The target is a death-on-curing family toxin from a type II toxin-antitoxin system.

Target sequence: MSEPHWIARNVADAIHQDQLKRHGGRAGVRDENAIESALARPRNKFSYSMRAKVWELAAAYGYGLARNHGYTDGNKRVAFAVMYTFLGLNGWHLRVSEPEVVVVVTDLAAGEITEPALAKWLKAHGVPEKG

Starting nanobody, numbered sequentially along its chain: QVQLQESGGGLVQAGGSLRLSCAKSGRSLITYNIGWFRQAPGKEREFVAAINGLSLETNYADSVKGRFTILRDKGMNTAYLQMNSLEPEDTAVYYCAARRLKRGGSGGYDFWGQGTQVTVSS

Computed backbone of the complex, before any changes:
Amino acid sequence: MSEPHWIARNVADAIHQDQLKRHGGRAGVRDENAIESALARPRNKFSYSMRAKVWELAAAYGYGLARNHGYTDGNKRVAFAVMYTFLGLNGWHLRVSEPEVVVVVTDLAAGEITEPALAKWLKAHGVPEKG
Amino acid sequence: QVQLQESGGGLVQAGGSLRLSCAKSGRSLITYNIGWFRQAPGKEREFVAAINGLSLETNYADSVKGRFTILRDKGMNTAYLQMNSLEPEDTAVYYCAARRLKRGGSGGYDFWGQGTQVTVSS
Repeated sequence: MSEPHWIARNVADAIHQDQLKRHGGRAGVRDENAIESALARPRNKFSYSMRAKVWELAAAYGYGLARNHGYTDGNKRVAFAVMYTFLGLNGWHLRVSEPEVVVVVTDLAAGEITEPALAKWLKAHGVPEKG
Repeated sequence: QVQLQESGGGLVQAGGSLRLSCAKSGRSLITYNIGWFRQAPGKEREFVAAINGLSLETNYADSVKGRFTILRDKGMNTAYLQMNSLEPEDTAVYYCAARRLKRGGSGGYDFWGQGTQVTVSS
């Protein structure tokens, strides 16, 4: 695939602030390196394989953000919102119910869902934006 | 504790159709593999179909491919087995089974229903 539009750190932070405004939680960064590592993960995956699919790159974002716990609060919500935003920037929309999202991000944070399994979930629920 | 309850079994003529349901208590099916198995009298329990609740990938025994379809309800606790073009050889007790996607170790399914009878007459 061609190089996707990436989520920069300032965009991830804006998403984080928006999630806190909507749903509550304490502001702040608990671990700077955890956030930077999570945001680097999809870029690193792309650099190793030009065949990486958009949902695999989105899953790298979500897995890293949910597992690394770089923000004080809202890591699960940020993980989903970043995946959703990344897919949207790159021509994909997720068709999935909010109850299913809650189960998936909760189990992702708890270590019950691997990154490849998360990518398959995104693929199963992703639809192309109008073509 | 996960509990599974099958329903929808019954008597049907050869060539007919039935839809079995598997209702799961507790956590959603989304993070489970859900399987259907069957056991005819005097035979060992055999695999019929499975669905990965997360990826929606499916797998079927050769004897039912093209005739049976496994599905899960959107975000709900119910999986289905749509059985078309039924044959007398499909007569069995059908069991629903579940296994967490991240379950450690190898082997089969951890949770089983009580079964529902399907009888296909000539």

None of these binders has been made or tested, and all structures and binding effects are predictions.

## Design 1

Problem: What does T31->S/N33->F/S55->V, in CDR1 and CDR2, do to the starting nanobody?

Solution: The modelled interface improves, and this becomes the baseline. S31 keeps threonine's hydrogen bond to target D107 but loses its packing against D107 and I113. Like serine, V55 lies against target K120, and it adds W121, a good partner for a nonpolar side chain. Framework M76 gains target V103, while position 33 stays out of steady contact. The added packing may explain the gain, though no mutation is isolated.

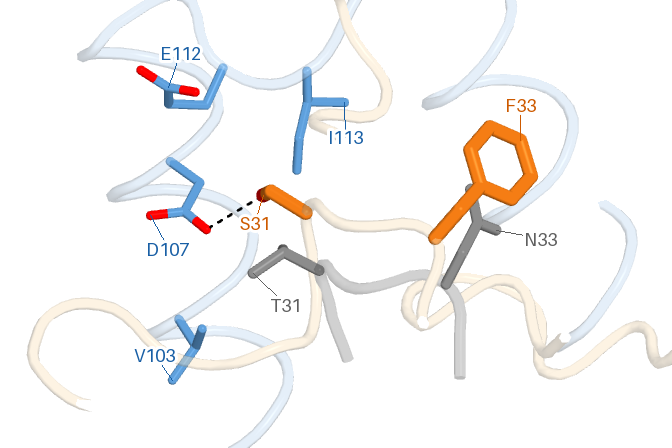
T31->S and N33->F near target V103, D107, E112 and I113, with old side chains gray, new ones orange and target residues blue. Throughout, dashed lines are the polar contacts of just the one model drawn; a bond that most other predictions lack is treated as absent in the text.

## Design 2

Problem: How does the baseline respond to S28->G/V55->D/K102->G, one mutation in each CDR?

Solution: Predicted affinity falls sharply, and no reliable binding pose emerges. Baseline S28 only grazes the target, whereas V55 rests on target K120 and W121, and K102 packs and forms a salt bridge with target E112. Putting a charge beside tryptophan and removing the lysine are both plausible costs.

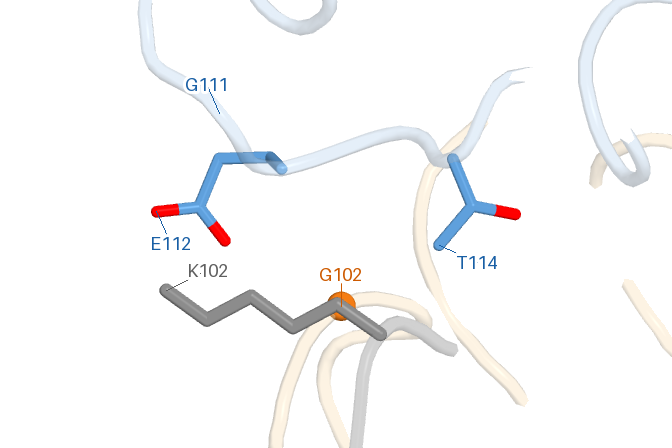
K102->G beside target G111, E112 and T114.

## Design 3

Problem: What follows from replacing two nanobody arginines, in CDR1 and CDR3, with R27->N/R100->Y?

Solution: This is expected to be a much weaker binder, with no dependable placement on the target. In the baseline, R27 forms a salt bridge with target D107, and R100 with target E112. Neutral replacements cannot supply the positive charge that probably suits this acidic patch.

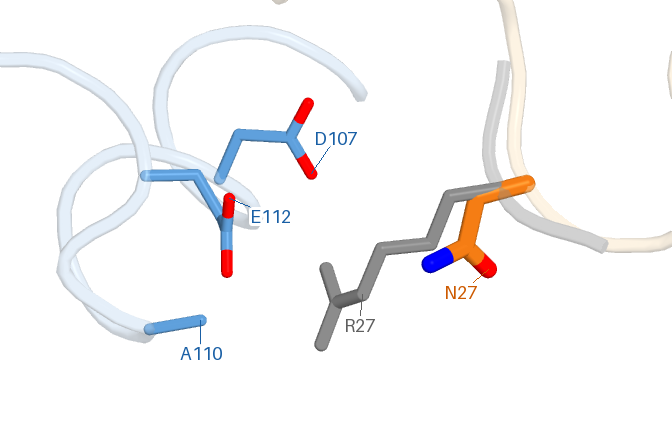
R27->N on the baseline's pose, near target D107, A110 and E112.

## Design 4

Problem: What happens when S31->G/L54->G puts glycines into CDR1 and CDR2?

Solution: The modelled interface deteriorates severely, leaving the pose uncertain. Baseline S31 hydrogen-bonds to target D107, and L54 nestles against the hydrophobic target residues I113, A117 and W121. Glycine has no side chain for either job, so both losses may contribute.

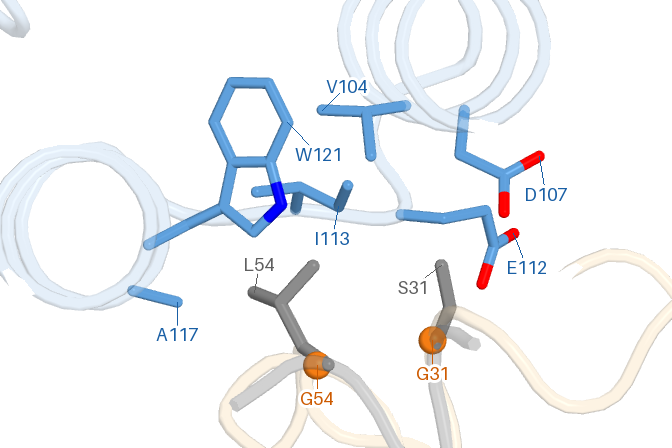
S31->G and L54->G on the baseline's pose, near target D107, I113, A117 and W121.

## Design 5

Problem: How does the nanobody fare with L29->I/G105->P, in CDR1 and CDR3?

Solution: Predicted affinity rises, and both mutations join the baseline. Neither position touches the target steadily before or after, and nanobody M76 loses its contact with target V103, so the contacts do not explain the gain. Proline and branched isoleucine might steady their loops by restricting the backbone.

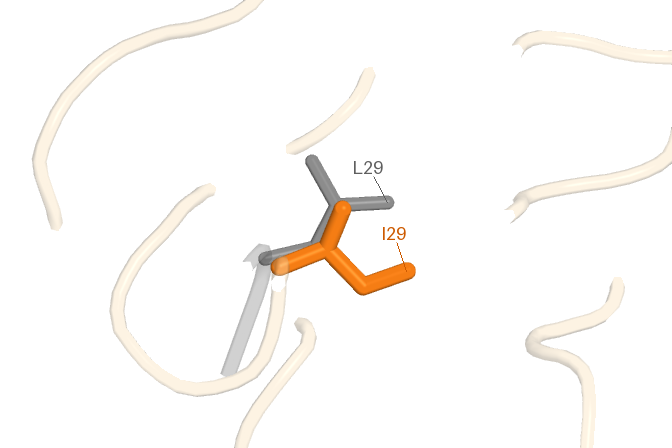
L29->I, with no target residue close enough to be drawn.

## Design 6

Problem: What is the effect of S31->R/R100->N, which adds an arginine to CDR1 and takes one from CDR3?

Solution: A weaker binder is expected, so the baseline stands. R31 turns serine's hydrogen bond with target D107 into a salt bridge, but N100 loses arginine's bridge to target E112. Nanobody I30 also lets go of target V104, and L54 of target A117. The new charge pair apparently fails to cover these losses.

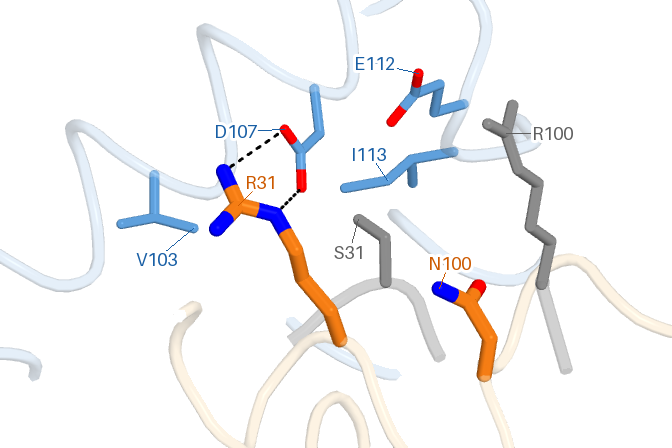
S31->R and R100->N near target V103, D107, E112 and I113.

## Design 7

Problem: Can lysine stand in for arginine in CDR1 and CDR3, as in R27->K/R100->K?

Solution: Predicted affinity is about unchanged, and the baseline keeps its arginines. K100 preserves the salt bridge to target E112, while K27 merely brushes target D107, which arginine bridged. That bridge therefore seems dispensable, at least while both positions stay positively charged.

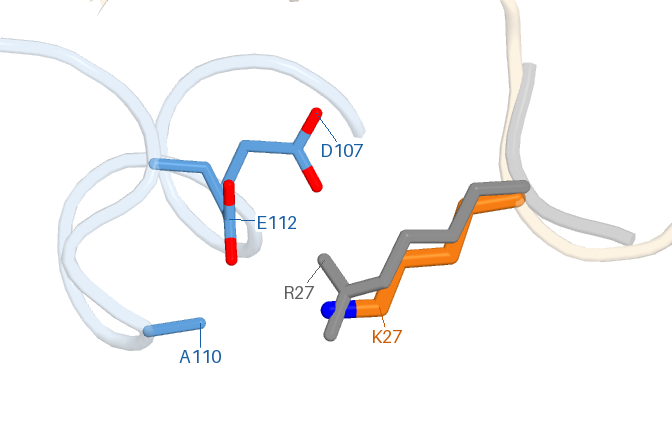
R27->K near target D107, A110 and E112.

## Design 8

Problem: Where does R27->L/L54->F, in CDR1 and CDR2, leave the nanobody?

Solution: The modelled interface deteriorates greatly, and no convincing pose is found. L27 lacks the charge that paired arginine with target D107. F54 is still hydrophobic, but its rigid ring may fit poorly where leucine meets target I113, A117 and W121.

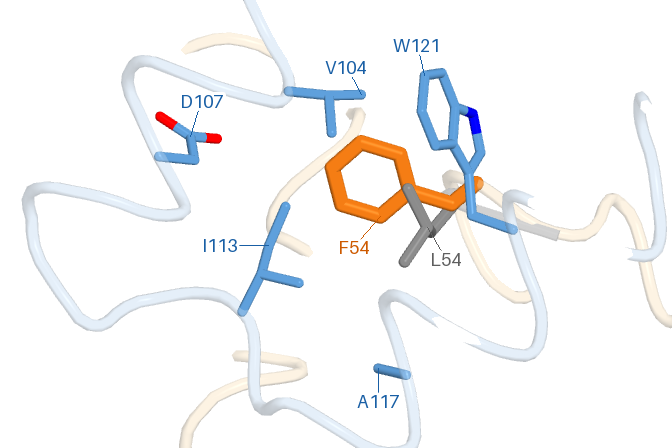
L54->F on the baseline's pose, near target I113, A117 and W121.

## Design 9

Problem: What comes of trimming side chains in CDR1 and CDR2 with S28->A/L54->G?

Solution: Predicted affinity drops steeply, with the binding mode unresolved. Baseline S28 only skims target V103, so alanine gives up little. The likelier cause is the loss of leucine's packing on target I113, A117 and W121, a change shared with design 4.

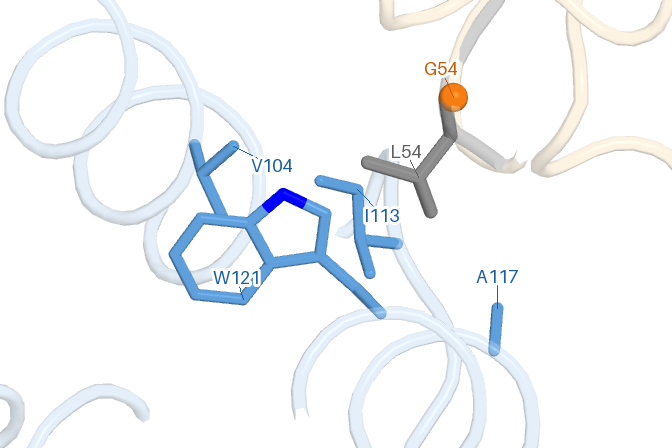
L54->G on the baseline's pose, near target V104, I113, A117 and W121.

## Design 10

Problem: How do the aromatic residues of R27->W/S31->F/E57->Y suit CDR1 and CDR2?

Solution: The result is expected to be a far weaker binder, without a trustworthy pose. In the baseline, R27 and S31 both engage target D107, and E57 forms a salt bridge with target K120. Bulky, uncharged rings are probably poor partners for these charged residues, though their individual costs are unknown.

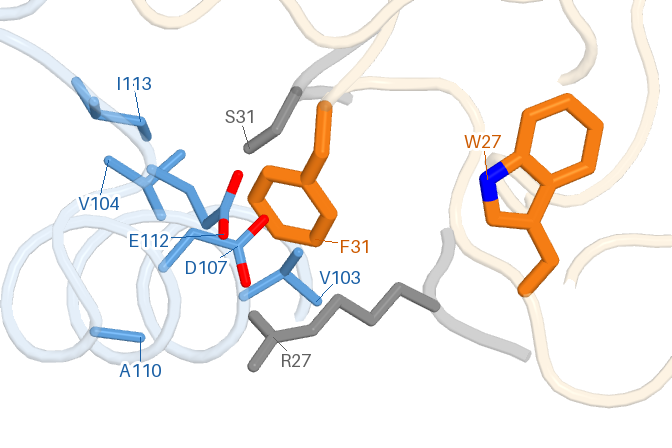
R27->W and S31->F on the baseline's pose, near target V103, D107 and I113.

## Design 11

Problem: What does R27->K/I30->F/S31->K, entirely within CDR1, do to the baseline?

Solution: The modelled interface deteriorates drastically and cannot be placed with confidence. R27->K was tolerated in design 7, which points toward the other mutations. Phenylalanine may crowd the surface where I30 fits against target E100, V103 and V104, and lysine is much longer than the serine that hydrogen-bonds to target D107.

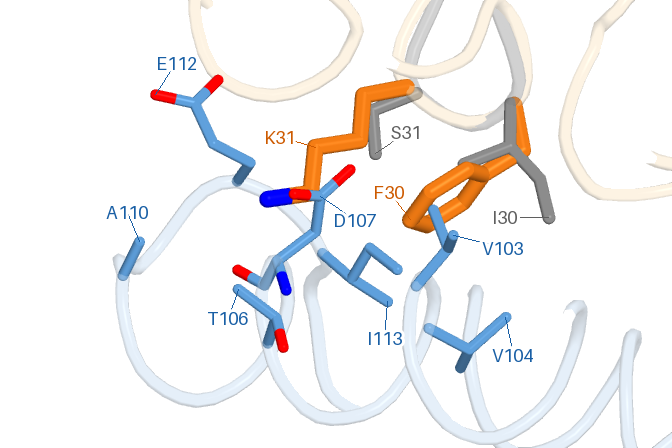
I30->F and S31->K on the baseline's pose, near target V103, V104 and D107.

## Design 12

Problem: How does V55->L/R100->Y/K102->S, in CDR2 and CDR3, compare with the baseline?

Solution: Predicted affinity falls a long way, and the nanobody finds no well-defined pose. Baseline R100 and K102 both form salt bridges with target E112, and neither replacement is charged. That seems a larger disturbance than enlarging V55 beside target K120 and W121, although leucine is not tried alone.

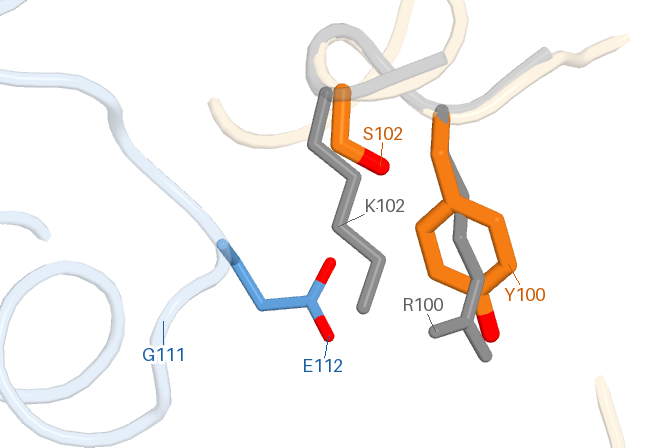
R100->Y and K102->S on the baseline's pose, near target G111 and E112.

## Design 13

Problem: What happens when neighbouring CDR1 residues change through R27->P/S28->I?

Solution: A much weaker binder is predicted, and its pose is unreliable. Proline removes the charge facing target D107 and may reshape the loop. Isoleucine adds bulk where serine scarcely reaches target V103, and either change could disturb CDR1.

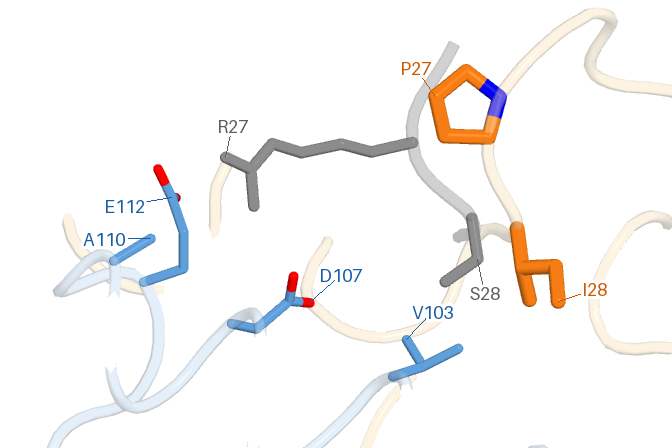
R27->P and S28->I near target V103, D107, A110 and E112.

## Design 14

Problem: What should we expect from S31->P/L54->Y, in CDR1 and CDR2?

Solution: The modelled interface deteriorates heavily, with no credible docking arrangement. Proline lacks the hydroxyl that serine offers target D107. Tyrosine, like phenylalanine in design 8, may be too large for leucine's place against target I113, A117 and W121.

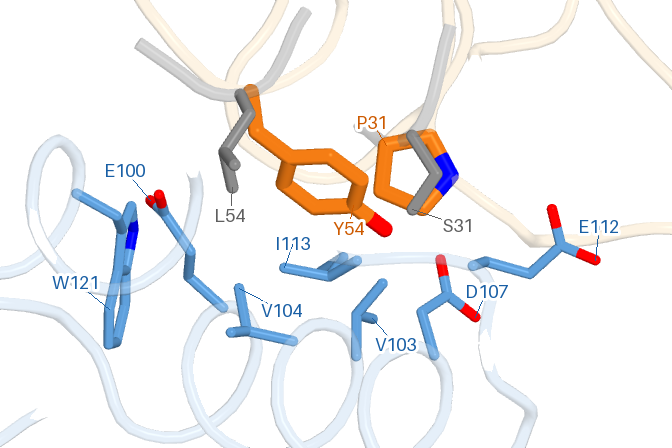
S31->P and L54->Y on the baseline's pose, near target D107, I113 and W121.

## Design 15

Problem: How does S28->G/R103->D, in CDR1 and CDR3, affect the nanobody?

Solution: The modelled interface improves, making this the new baseline. G28 gives up serine's faint touch on target V103, and nanobody position 103 has no steady contact with either charge. R27, however, gains packing against target T106. Glycine may let its neighbour settle closer, though the charge reversal could also contribute. This also suggests that S28->G was not the trouble in design 2.

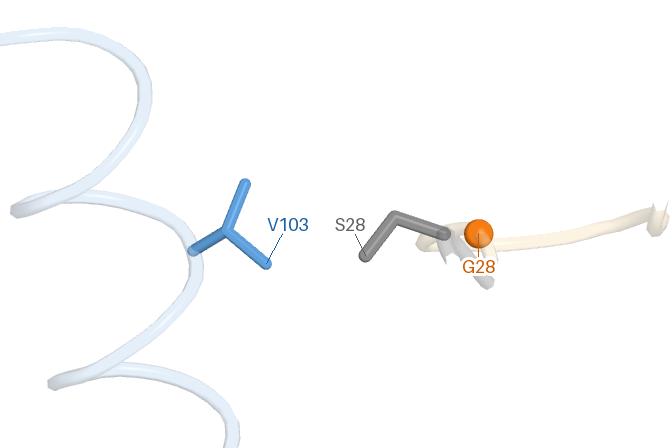
S28->G beside target V103.

## Design 16

Problem: What results from R27->Y/L54->Y/E57->L, across CDR1 and CDR2?

Solution: Predicted affinity plunges, and the pose is left in doubt. Baseline R27 lies against target T106 and pairs with D107, while E57 pairs with target K120. The mutations remove both charges and again put a ring where L54 meets target I113, A117 and W121, so several causes are possible.

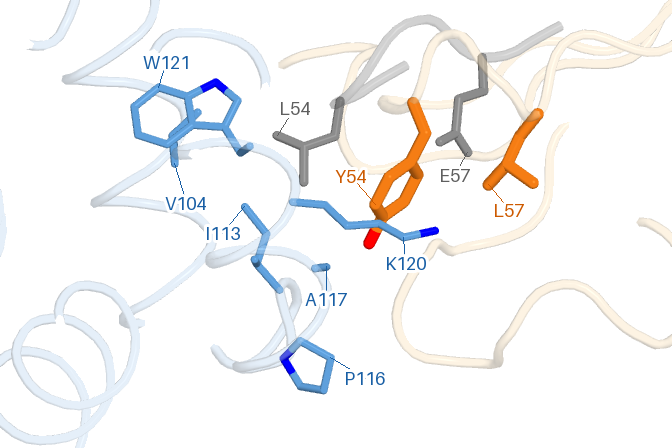
L54->Y and E57->L on the baseline's pose, near target I113, A117, K120 and W121.

## Design 17

Problem: How does the baseline take E57->D/K102->E, in CDR2 and CDR3?

Solution: This design is expected to be a far weaker binder, and it yields no secure pose. Glutamate replaces the lysine that packed and paired with target E112, probably turning attraction into repulsion. D57 keeps its charge but may be too short to bridge to target K120 as glutamate did.

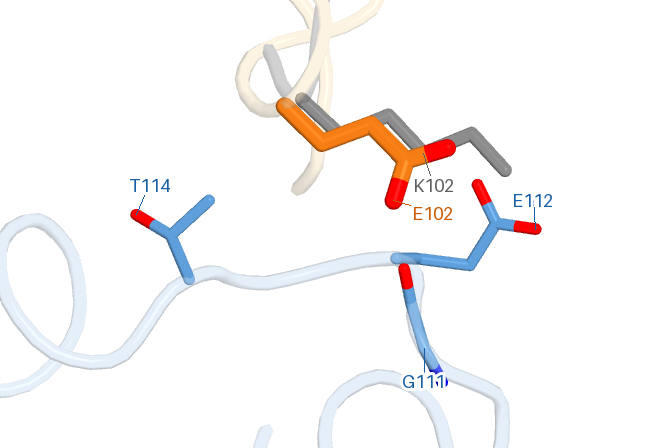
K102->E beside target G111, E112 and T114.

## Design 18

Problem: What does V55->S/K102->G, in CDR2 and CDR3, mean for binding?

Solution: The modelled interface deteriorates sharply, without a settled pose. In the starting nanobody, serine 55 touched target K120 but missed W121, which valine reaches. Since that complex still had a defined pose, the stronger suspect is the loss of K102's packing and salt bridge with target E112.

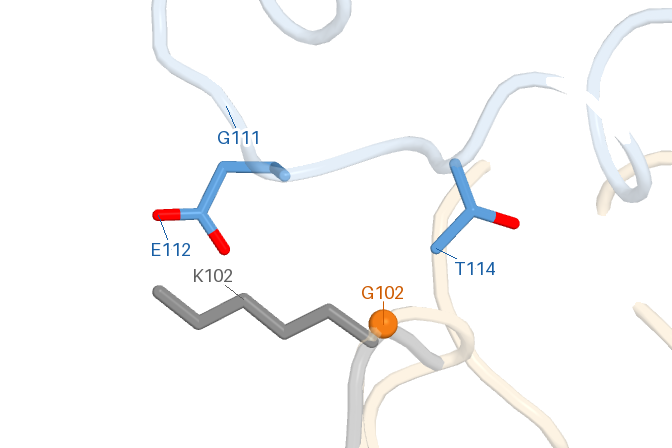
K102->G beside target G111, E112 and T114.

## What the target wants

Design 15 is the best overall, with a confidently modelled interface and far higher predicted affinity than the start. It carries S28->G/L29->I/T31->S/N33->F/S55->V/R103->D/G105->P.

Final sequence: QVQLQESGGGLVQAGGSLRLSCAKSGRGIISYFIGWFRQAPGKEREFVAAINGLVLETNYADSVKGRFTILRDKGMNTAYLQMNSLEPEDTAVYYCAARRLKDGPSGGYDFWGQGTQVTVSS

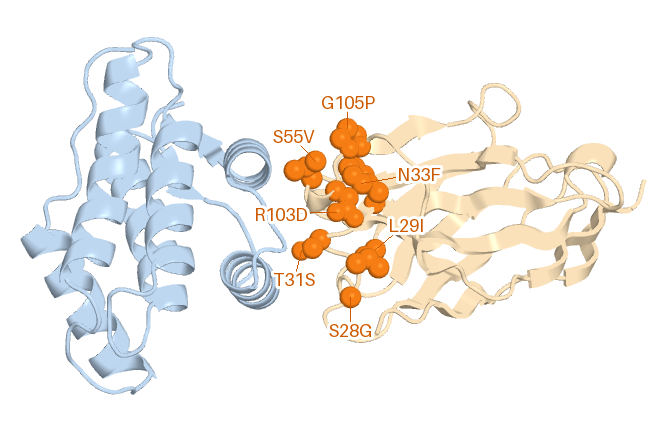
The whole final complex, with the target pale blue, the nanobody pale orange and side chains that differ from the start as orange spheres.

The predictions favor aliphatic side chains on the target's helical surface: nanobody I30 against E100, V103 and V104, L54 against I113, A117 and W121, and V55 against K120 and W121. Framework M76 adds packing on target P99 and E100.

Around these, they favor complementary polar groups. Nanobody R27 and the small hydroxyl of S31 meet target D107, K102 meets target E112, E57 meets target K120, and framework R72 meets target E100. Lysine appears tolerable at nanobody positions 27 and 100. Positive charge at 100 seems worth keeping, although its earlier bridge to target E112 is not among the final contacts.

The predictions argue against neutral residues at nanobody positions 27 and 100, replacing K102, glycine or aromatics at 54, and bulky residues at 30 and 31. Because mutations always come in groups, these preferences remain inferences. The favored designs keep the main contacts and largely vary the loop residues around them.